The target is the bacterial molybdopterin synthase sulfur carrier subunit, with this sequence: MRVTVKLFATFRDGRFKVEEWDLPEESRLMDVLQPLNIKPKEVAICLVNGRNVNEQHVLKDGDTIALFPPVGGG

Our starting binder is a nanobody, numbered sequentially along its chain: EVQLVESGGGLVQAGGSLRLSCAASGFDISNGYMGWYRQAPGKQRVVVASIFNGDRTAYPDSVKGRFTISRDNAKNTVYLQMNSLKPEDTAVYYCAKGRSGTPAPYHWGQGTQVTVSS

Predicted complex (target, then binder):
């Protein structure tokens, strides 16, 4: 399945702003965090299609994931 | 220049095993994302094995426990060990390189045909 991963603020440093990823079917949000080397506790806001989710959320084909760190990277 | 060449495909009976190879050139496979994908007739290309930085792996449930991705850095080659093959595994198998350590593929091989007979 294909998903869009959007990173914000300091999560972009050394990474990217937006990428399209190919993930196995039944992948979870944690499977997005692992390749980024981001621990769940480092994420202040996690959105899938504009809705808050946790790291155990099961993703679907076409989903858009947005990850925000805690405020203070200004 | 980046090149990926798959090999090791062929005809195999159901229940059998096959090992695919992806010889890489133009970059070092030891770091970053590499993936195996397959495309069955009339279907979309889908990922069946992923290997990330630190040699972490991921698989869809349909092949988990049967397929194993690995890499041999000395040979700059990625492998897909396929066990307990089923007719539904029949497809063209592609090796892919992603950007950095993410499963965002942007280079592909030519593919190798795997046919599993009942």
């Amino acid at each position: 399945m294909r998903v869009t991963v959007k990173l914000f603020a300091t999560f972009r440093d050394g990474r990217f702003k937006v990428e399209e990823w190919d993930l196995p079917e039944e992948s979870r949000l944690m499977d997005v965090l692992q390749p980024l080397n981001i621990k769940p506790k480092e994420v202040a806001i996690c959105l899938v299609n504009g809705r808050n989710v946790n790291e155990q959320h099961v993703l679907k084909d076409g989903d858009t994931i947005a990850l925000f760190p805690p405020v203070g990277g200004g | 220049e980046v090149q990926l060449v798959e090999s090791g495909g062929g005809l195999v009976q159901a229940g059998g095993s096959l090992r695919l190879s992806c010889a890489a050139s133009g970059f070092d496979i030891s770091n970053g994302y590499m993936g195996w994908y397959r495309q069955a007739p009339g279907k979309q290309r889908v990922v069946v094995a992923s290997i990330f930085n630190g040699d972490r792996t991921a698989y869809p449930d349909s092949v988990k426990g049967r397929f194993t991705i690995s890499r041999d850095n000395a040979k700059n080659t990625v492998y897909l060990q396929m066990n307990s093959l089923k007719p539904e595994d029949t497809a063209v198998y592609y090796c892919a390189k992603g950007r950095s350590g993410t499963p965002a593929p942007y280079h592909w091989g030519q593919g190798t045909q795997v046919t599993v007979s009942s």

Every structure and binding outcome here comes from prediction, and nothing has been measured.

We begin with the binder replacements R56D and P103I, which give a far poorer predicted binder. In the starting design, Pro103 in CDR3 rests against the target's Trp21 and Pro35 and forms a backbone hydrogen bond with its Asp22, while Arg56 in CDR2 only grazes target Gln34. The variant cannot be placed reliably. Losing proline's rigid ring may loosen the loop, and a new aspartate may be unwelcome on this acidic surface.

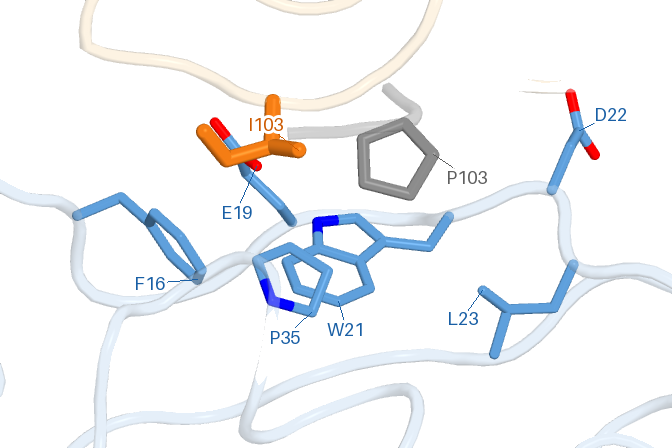
P103I, with the old side chain in gray, the new one in orange, and target residues including Trp21, Asp22 and Pro35 in blue. The close-ups each come from a single predicted structure, whose polar contacts are dashed; a bond that most other predictions lack is treated as absent in the text.

Round two returns to the start with G101L and A104H, and predicted binding is essentially unchanged. The binder's Leu101 skims target Pro35, just as glycine did. His104 reaches further than alanine, leaning on the target's Glu19 and hydrogen bonding to the backbone of its Glu20. Those contacts bring no clear benefit, so the starting design remains the running best.

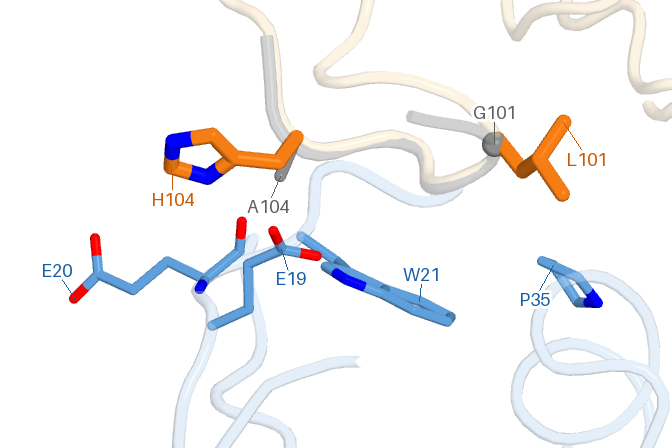
A104H and G101L, with target Glu19, Glu20, Trp21 and Pro35.

Next come R99Y and T102M, which are predicted to impair binding severely. The binder's Arg99 is marginal to the interface, but its Thr102 hydrogen bonds to target Glu19. Methionine has no hydroxyl to offer that carboxylate. This is a plausible cause, although the variant yields no dependable complex to inspect.

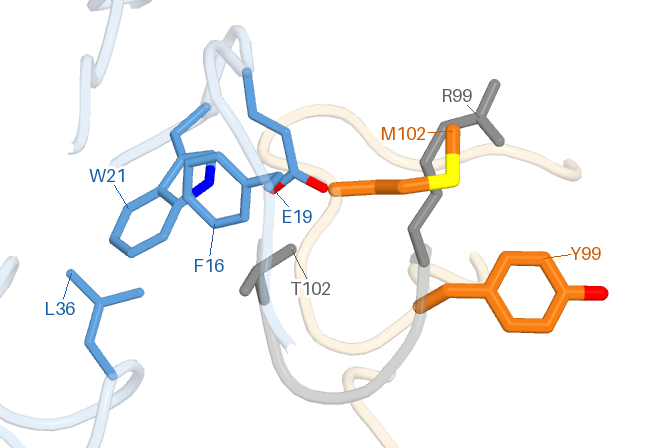
T102M and R99Y, with target Phe16, Glu19, Trp21 and Leu36.

With Y59S and P105T, round four produces a much poorer predicted binder. Beforehand, the binder's Tyr59 brushes target Pro24 and its Pro105 lies against target Asp22. Afterwards, the binding arrangement is uncertain. Such modest contacts hardly explain the loss, so perhaps one of these residues supports the nanobody's own shape.

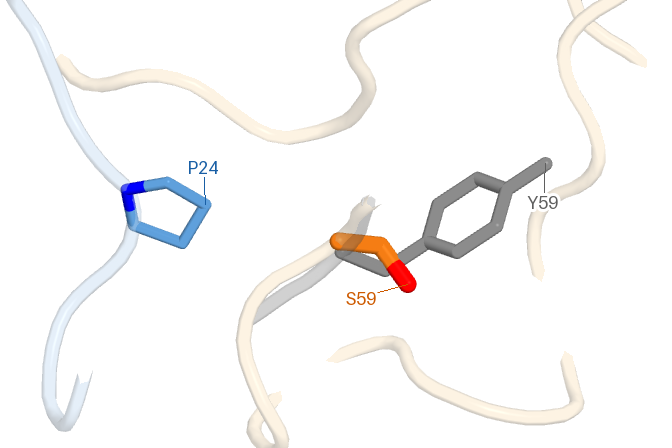
Y59S, with target Pro24.

Round five pairs R56Y with A104R, and the result is a far better predicted binder. Where arginine hardly reached the target, Tyr56 lies against Asp31 and Gln34 of the target helix and hydrogen bonds to Asp31. In CDR3, Arg104 stretches along the target strand at Glu19, Glu20 and Trp21, forming a salt bridge with Glu19 that alanine could not make.

Both changes make chemical sense: a ring with a hydroxyl covers the helix, and a long positive side chain meets an acidic strand. We cannot divide the credit between them. The gain comes even though binder Pro105 eases away from target Asp22 and binder Asp61 approaches the like-charged target Glu26. This design becomes the running best.

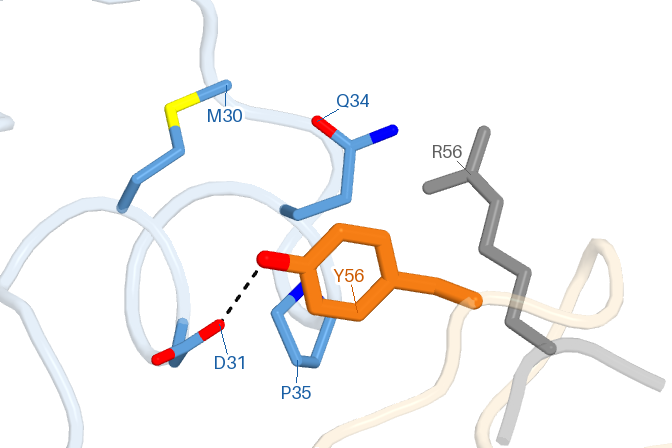
R56Y, with target Met30, Asp31, Gln34 and Pro35.

On that background, G54N and P103Y are predicted to impair binding. Gly54 had no stable contact, whereas Asn54 touches the target's Pro35 and hydrogen bonds to its Asn37 and the backbone of its Gln34. Tyr103 preserves proline's contacts. However, binder Arg104 loses its salt bridge to target Glu19, and binder Thr102 leaves target Trp21. A disturbed CDR3 may outweigh what CDR2 gains.

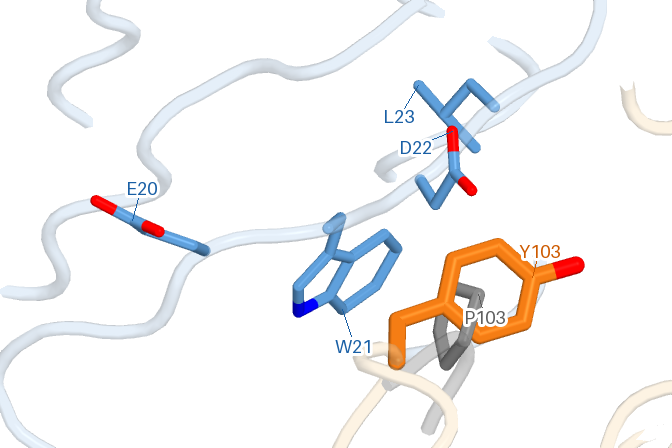
P103Y, with target Glu20, Trp21, Asp22 and Leu23.

Round seven, F52Y with P103Y, gives a far poorer predicted binder. The binder's Phe52 normally sits against target Pro35, a good nonpolar match. An added hydroxyl could crowd that spot, especially with another bulky ring at binder position 103, but there is no trustworthy placement to confirm it.

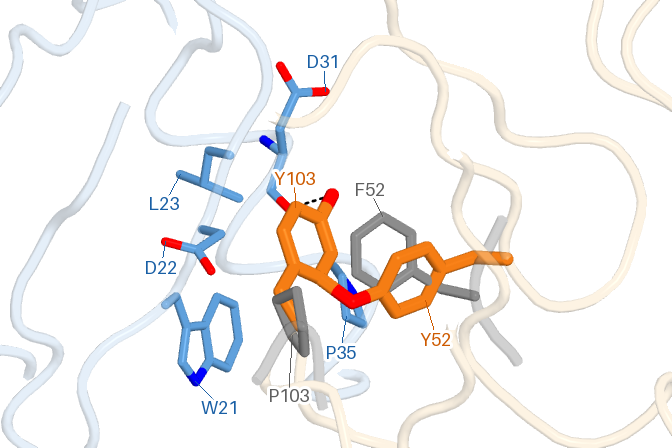
P103Y and F52Y, with target Trp21, Asp22, Leu23, Asp31 and Pro35.

Combining G54N with S100P makes a poorer predicted binder. Asn54 again hydrogen bonds to the target's Gln34 backbone and Asn37, and the binder's Arg104 and Thr102 lose the same contacts as in round six. Neither serine nor proline at binder position 100 holds a contact with the target, so any harm from proline would presumably act through loop shape.

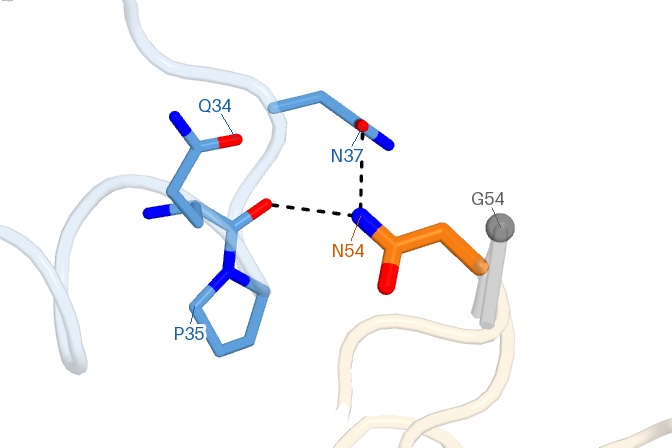
G54N, with target Gln34, Pro35 and Asn37.

In round nine, S50G and Y56F are predicted to impair binding greatly. Phenylalanine keeps the ring of binder Tyr56 but lacks the hydroxyl suited to bonding with target Asp31. Glycine, replacing a serine that just reaches target Pro24, may make the binder more flexible. No convincing complex emerges, and either change could be responsible.

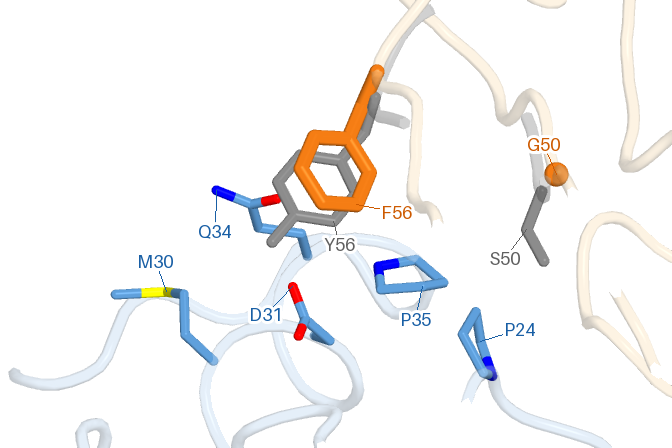
Y56F and S50G, with target Pro24, Asp31, Gln34 and Pro35.

Now take Y59M and P103Y, which yield a much poorer predicted binder. Met59, like the tyrosine before it, only brushes target Pro24. Tyr103 contacts the target's Trp21 and Pro35, but this time the backbone hydrogen bond to its Asp22 is gone, as is the salt bridge from binder Arg104 to target Glu19. The larger ring may be shifting CDR3 along the strand.

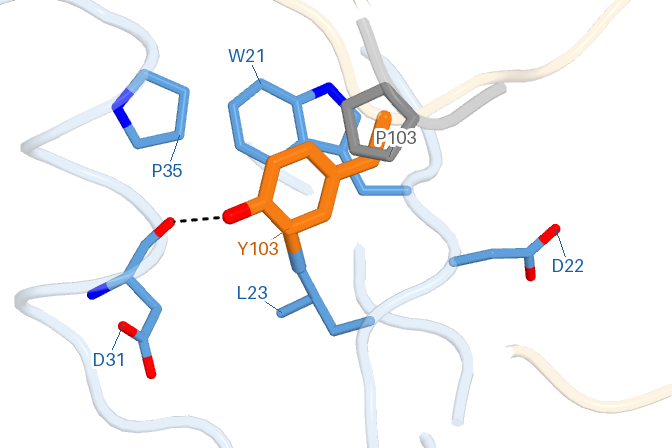
P103Y, with target Trp21, Asp22, Leu23, Asp31 and Pro35.

Round eleven brings Y59D and R104K, and predicted binding is badly impaired, with no reliable arrangement of the two chains. Lysine keeps the charge of binder Arg104 but lacks its flat guanidinium group, which may matter along target Glu19 to Trp21. Meanwhile, the binder's Asp59 would put a negative charge near target Glu25.

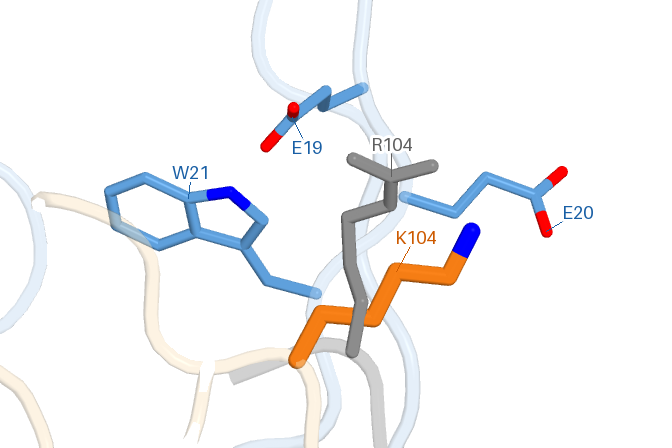
R104K, with target Glu19, Glu20 and Trp21.

The replacements A58F and P105K give a far poorer predicted binder. The binder's Ala58 sits at the edge of contact with target Pro24 and Asp31, where a phenyl ring may not fit. Lysine might seem a good partner for target Asp22, but the variant's position is too uncertain to show any such pairing.

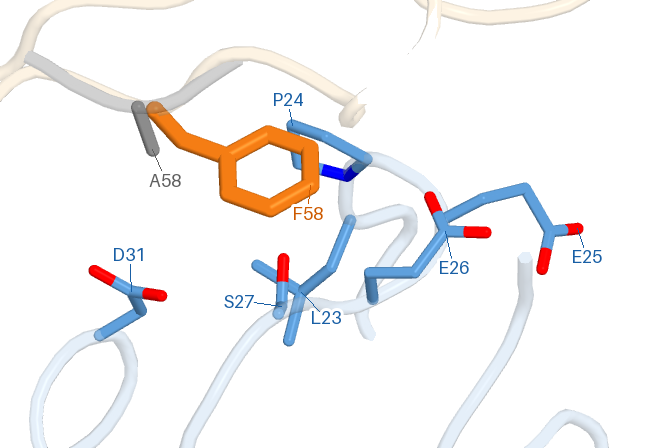
A58F, with target Leu23 through Ser27 and Asp31.

In round thirteen, Y59L and P103V are predicted to impair binding sharply. Leu59 stays peripheral. Val103 touches the target's Trp21 and Pro35 but gives up the backbone hydrogen bond with its Asp22, while binder Arg104 loses both its salt bridge and its contact with target Trp21. Hydrophobic contact alone seems an inadequate substitute for proline's geometry.

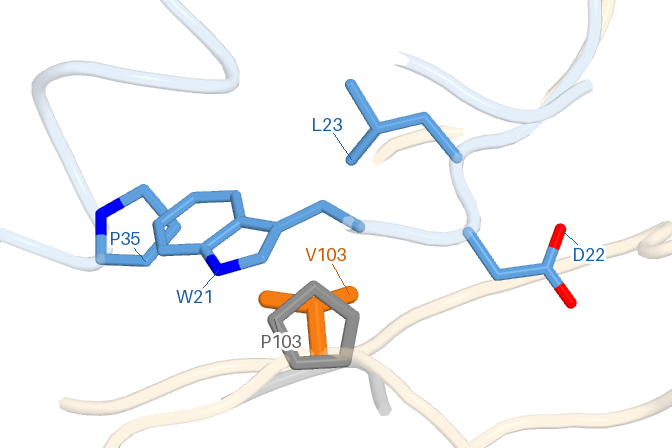
P103V, with target Trp21, Asp22, Leu23 and Pro35.

Round fourteen combines G54N with P105A, and this is a better predicted binder. Asn54 adds what glycine lacked: contact with target Pro35 and hydrogen bonds to the target's Gln34 backbone and Asn37. Ala105 forms a hydrogen bond from its backbone to target Asp22, plausibly using the amide hydrogen that proline does not have.

The binder's Arg104 moves its salt bridge from target Glu19 to Glu20, also coming close to the target's positive Arg2, and binder Thr102 leaves target Trp21. So the bridge to Glu19 is apparently dispensable. Since Asn54 also appeared in two poorer designs, its partner replacement seems to matter, though neither change is tested alone. We carry both forward in the running best.

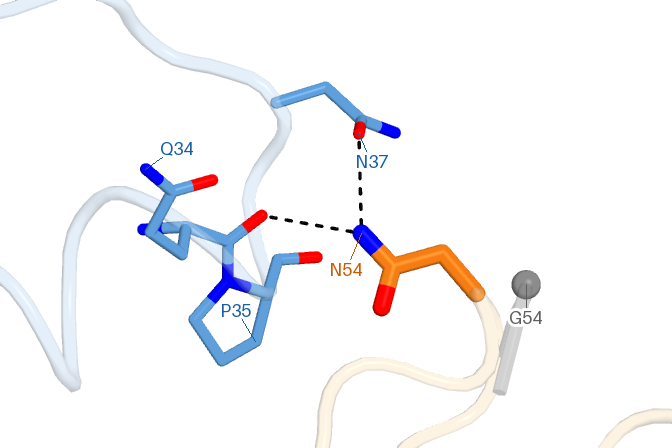
G54N, with target Gln34, Pro35 and Asn37.

From there, T102S and P103L make a much poorer predicted binder. Serine retains a hydroxyl, yet loses threonine's hydrogen bond and close fit to target Glu19, suggesting that the methyl group helps position it. Leu103 keeps proline's contacts, but the binder's Val47 and Arg104 both draw away from target Asp22.

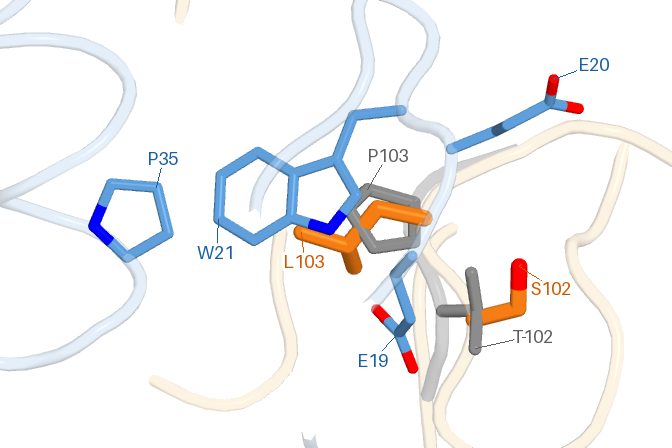
P103L and T102S, with target Glu19, Glu20, Trp21 and Pro35.

Y56L and P103E, in round sixteen, are predicted to impair binding heavily, and no well-defined complex results. Leucine cannot reproduce the hydrogen bond from binder Tyr56 to target Asp31, nor its flat face against the helix. Glutamate would bring a negative charge to the target's Trp21, among already acidic neighbors.

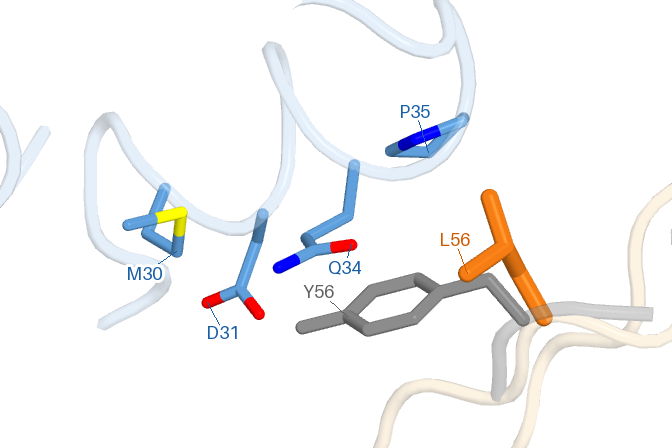
Y56L, with target Met30, Asp31, Gln34 and Pro35.

With S50M and R104K, we get a far poorer predicted binder. Met50 touches more than serine did, lying against target Asp22, Leu23 and Pro24, and Lys104 keeps the salt bridge to target Glu20. Yet binder positions 47 and 104 both lose contact with target Asp22. Methionine may be acting as a wedge, or lysine may cover the strand less well.

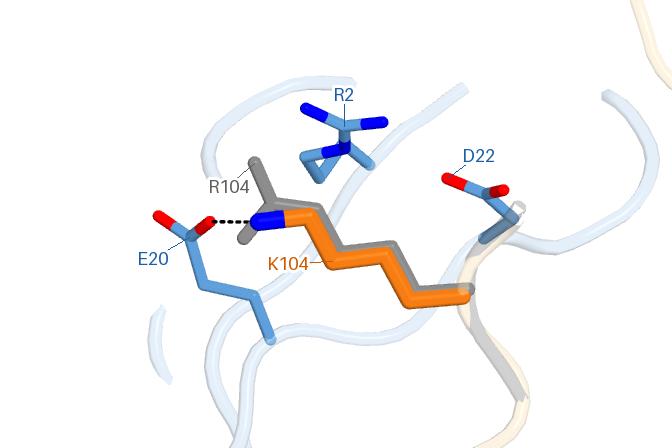
R104K, with target Arg2, Glu20 and Asp22.

Round eighteen tries Y33N and R104E, which are predicted to impair binding severely. Asn33 loses tyrosine's faint contact with target Asp22. Glu104 disengages altogether, consistent with repulsion from the acidic strand. The binder's Thr102 also lets go of target Glu19, and new hydrogen bonds from binder Tyr106 to target Arg2 and Asp22 do not compensate.

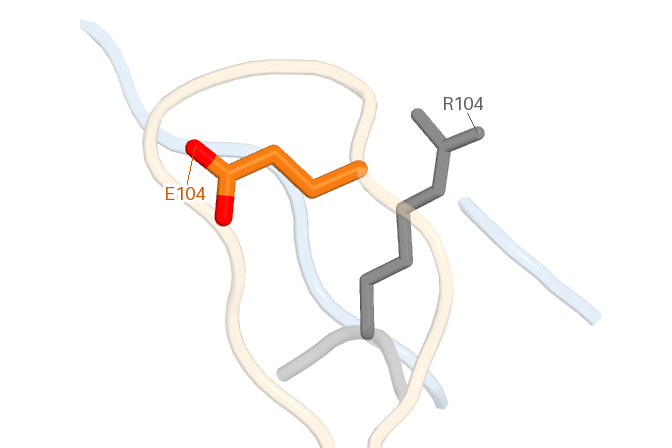
A close-up of the binder replacement R104E.

Then S50T and T102Y give a much poorer predicted binder. Thr50 moves into closer contact with target Pro24, and Tyr102 spreads across target Phe16, Glu19, Trp21 and Leu36. But threonine's hydrogen bond to Glu19 disappears, binder Asn54 comes off target Pro35, and binder Arg104 comes off target Asp22. The added bulk seems to cost precision elsewhere.

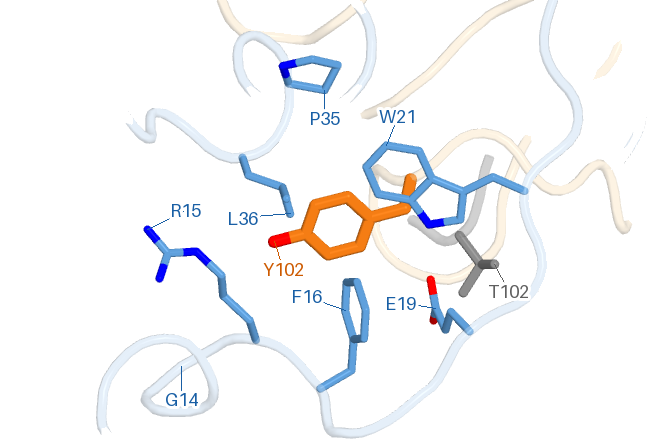
T102Y, with target residues including Phe16, Glu19, Trp21 and Leu36.

The best design overall is therefore the one from round fourteen, carrying G54N, R56Y, A104R and P105A. It is a far better predicted binder than the start, and its interface is modelled with confidence.

Here is its sequence: EVQLVESGGGLVQAGGSLRLSCAASGFDISNGYMGWYRQAPGKQRVVVASIFNNDYTAYPDSVKGRFTISRDNAKNTVYLQMNSLKPEDTAVYYCAKGRSGTPRAYHWGQGTQVTVSS

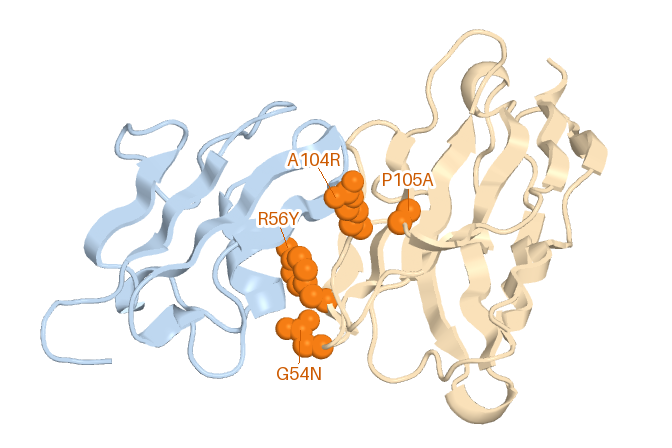
The whole final complex, with the target in pale blue, the binder in pale orange, and side chains that differ from the start as orange spheres.

So what does this target want? Every round changes two residues, which makes single-position preferences inferences. Along the target's acidic strand, the predictions favor a small hydrogen-bonding threonine at binder position 102 for Glu19, a rigid proline at 103 against Trp21, and a long, positive arginine at 104 for Glu19 or Glu20. Target Asp22 is a hub, hydrogen bonding with the binder's Tyr37 and the backbones of its Pro103 and Ala105.

Around the target helix, the predictions favor the binder's aromatic Phe52 on target Pro35, its Tyr56 with a hydroxyl for target Asp31, and, alongside Ala105, its Asn54 reaching target Gln34 and Asn37. Between strand and helix, the binder's compact, nonpolar Val47, Ala58 and Pro60 cradle target Pro24.

The predictions disfavor new acidic side chains, extra bulk at binder positions 50, 58 and 102, and every tested pair that replaces the binder's Pro103 or its lightly engaged Tyr59. Even conservative swaps of its Tyr56, Thr102 and Arg104 appear only in much poorer predicted binders. What they favor is added contact that leaves the hydrogen bonds to the target strand intact.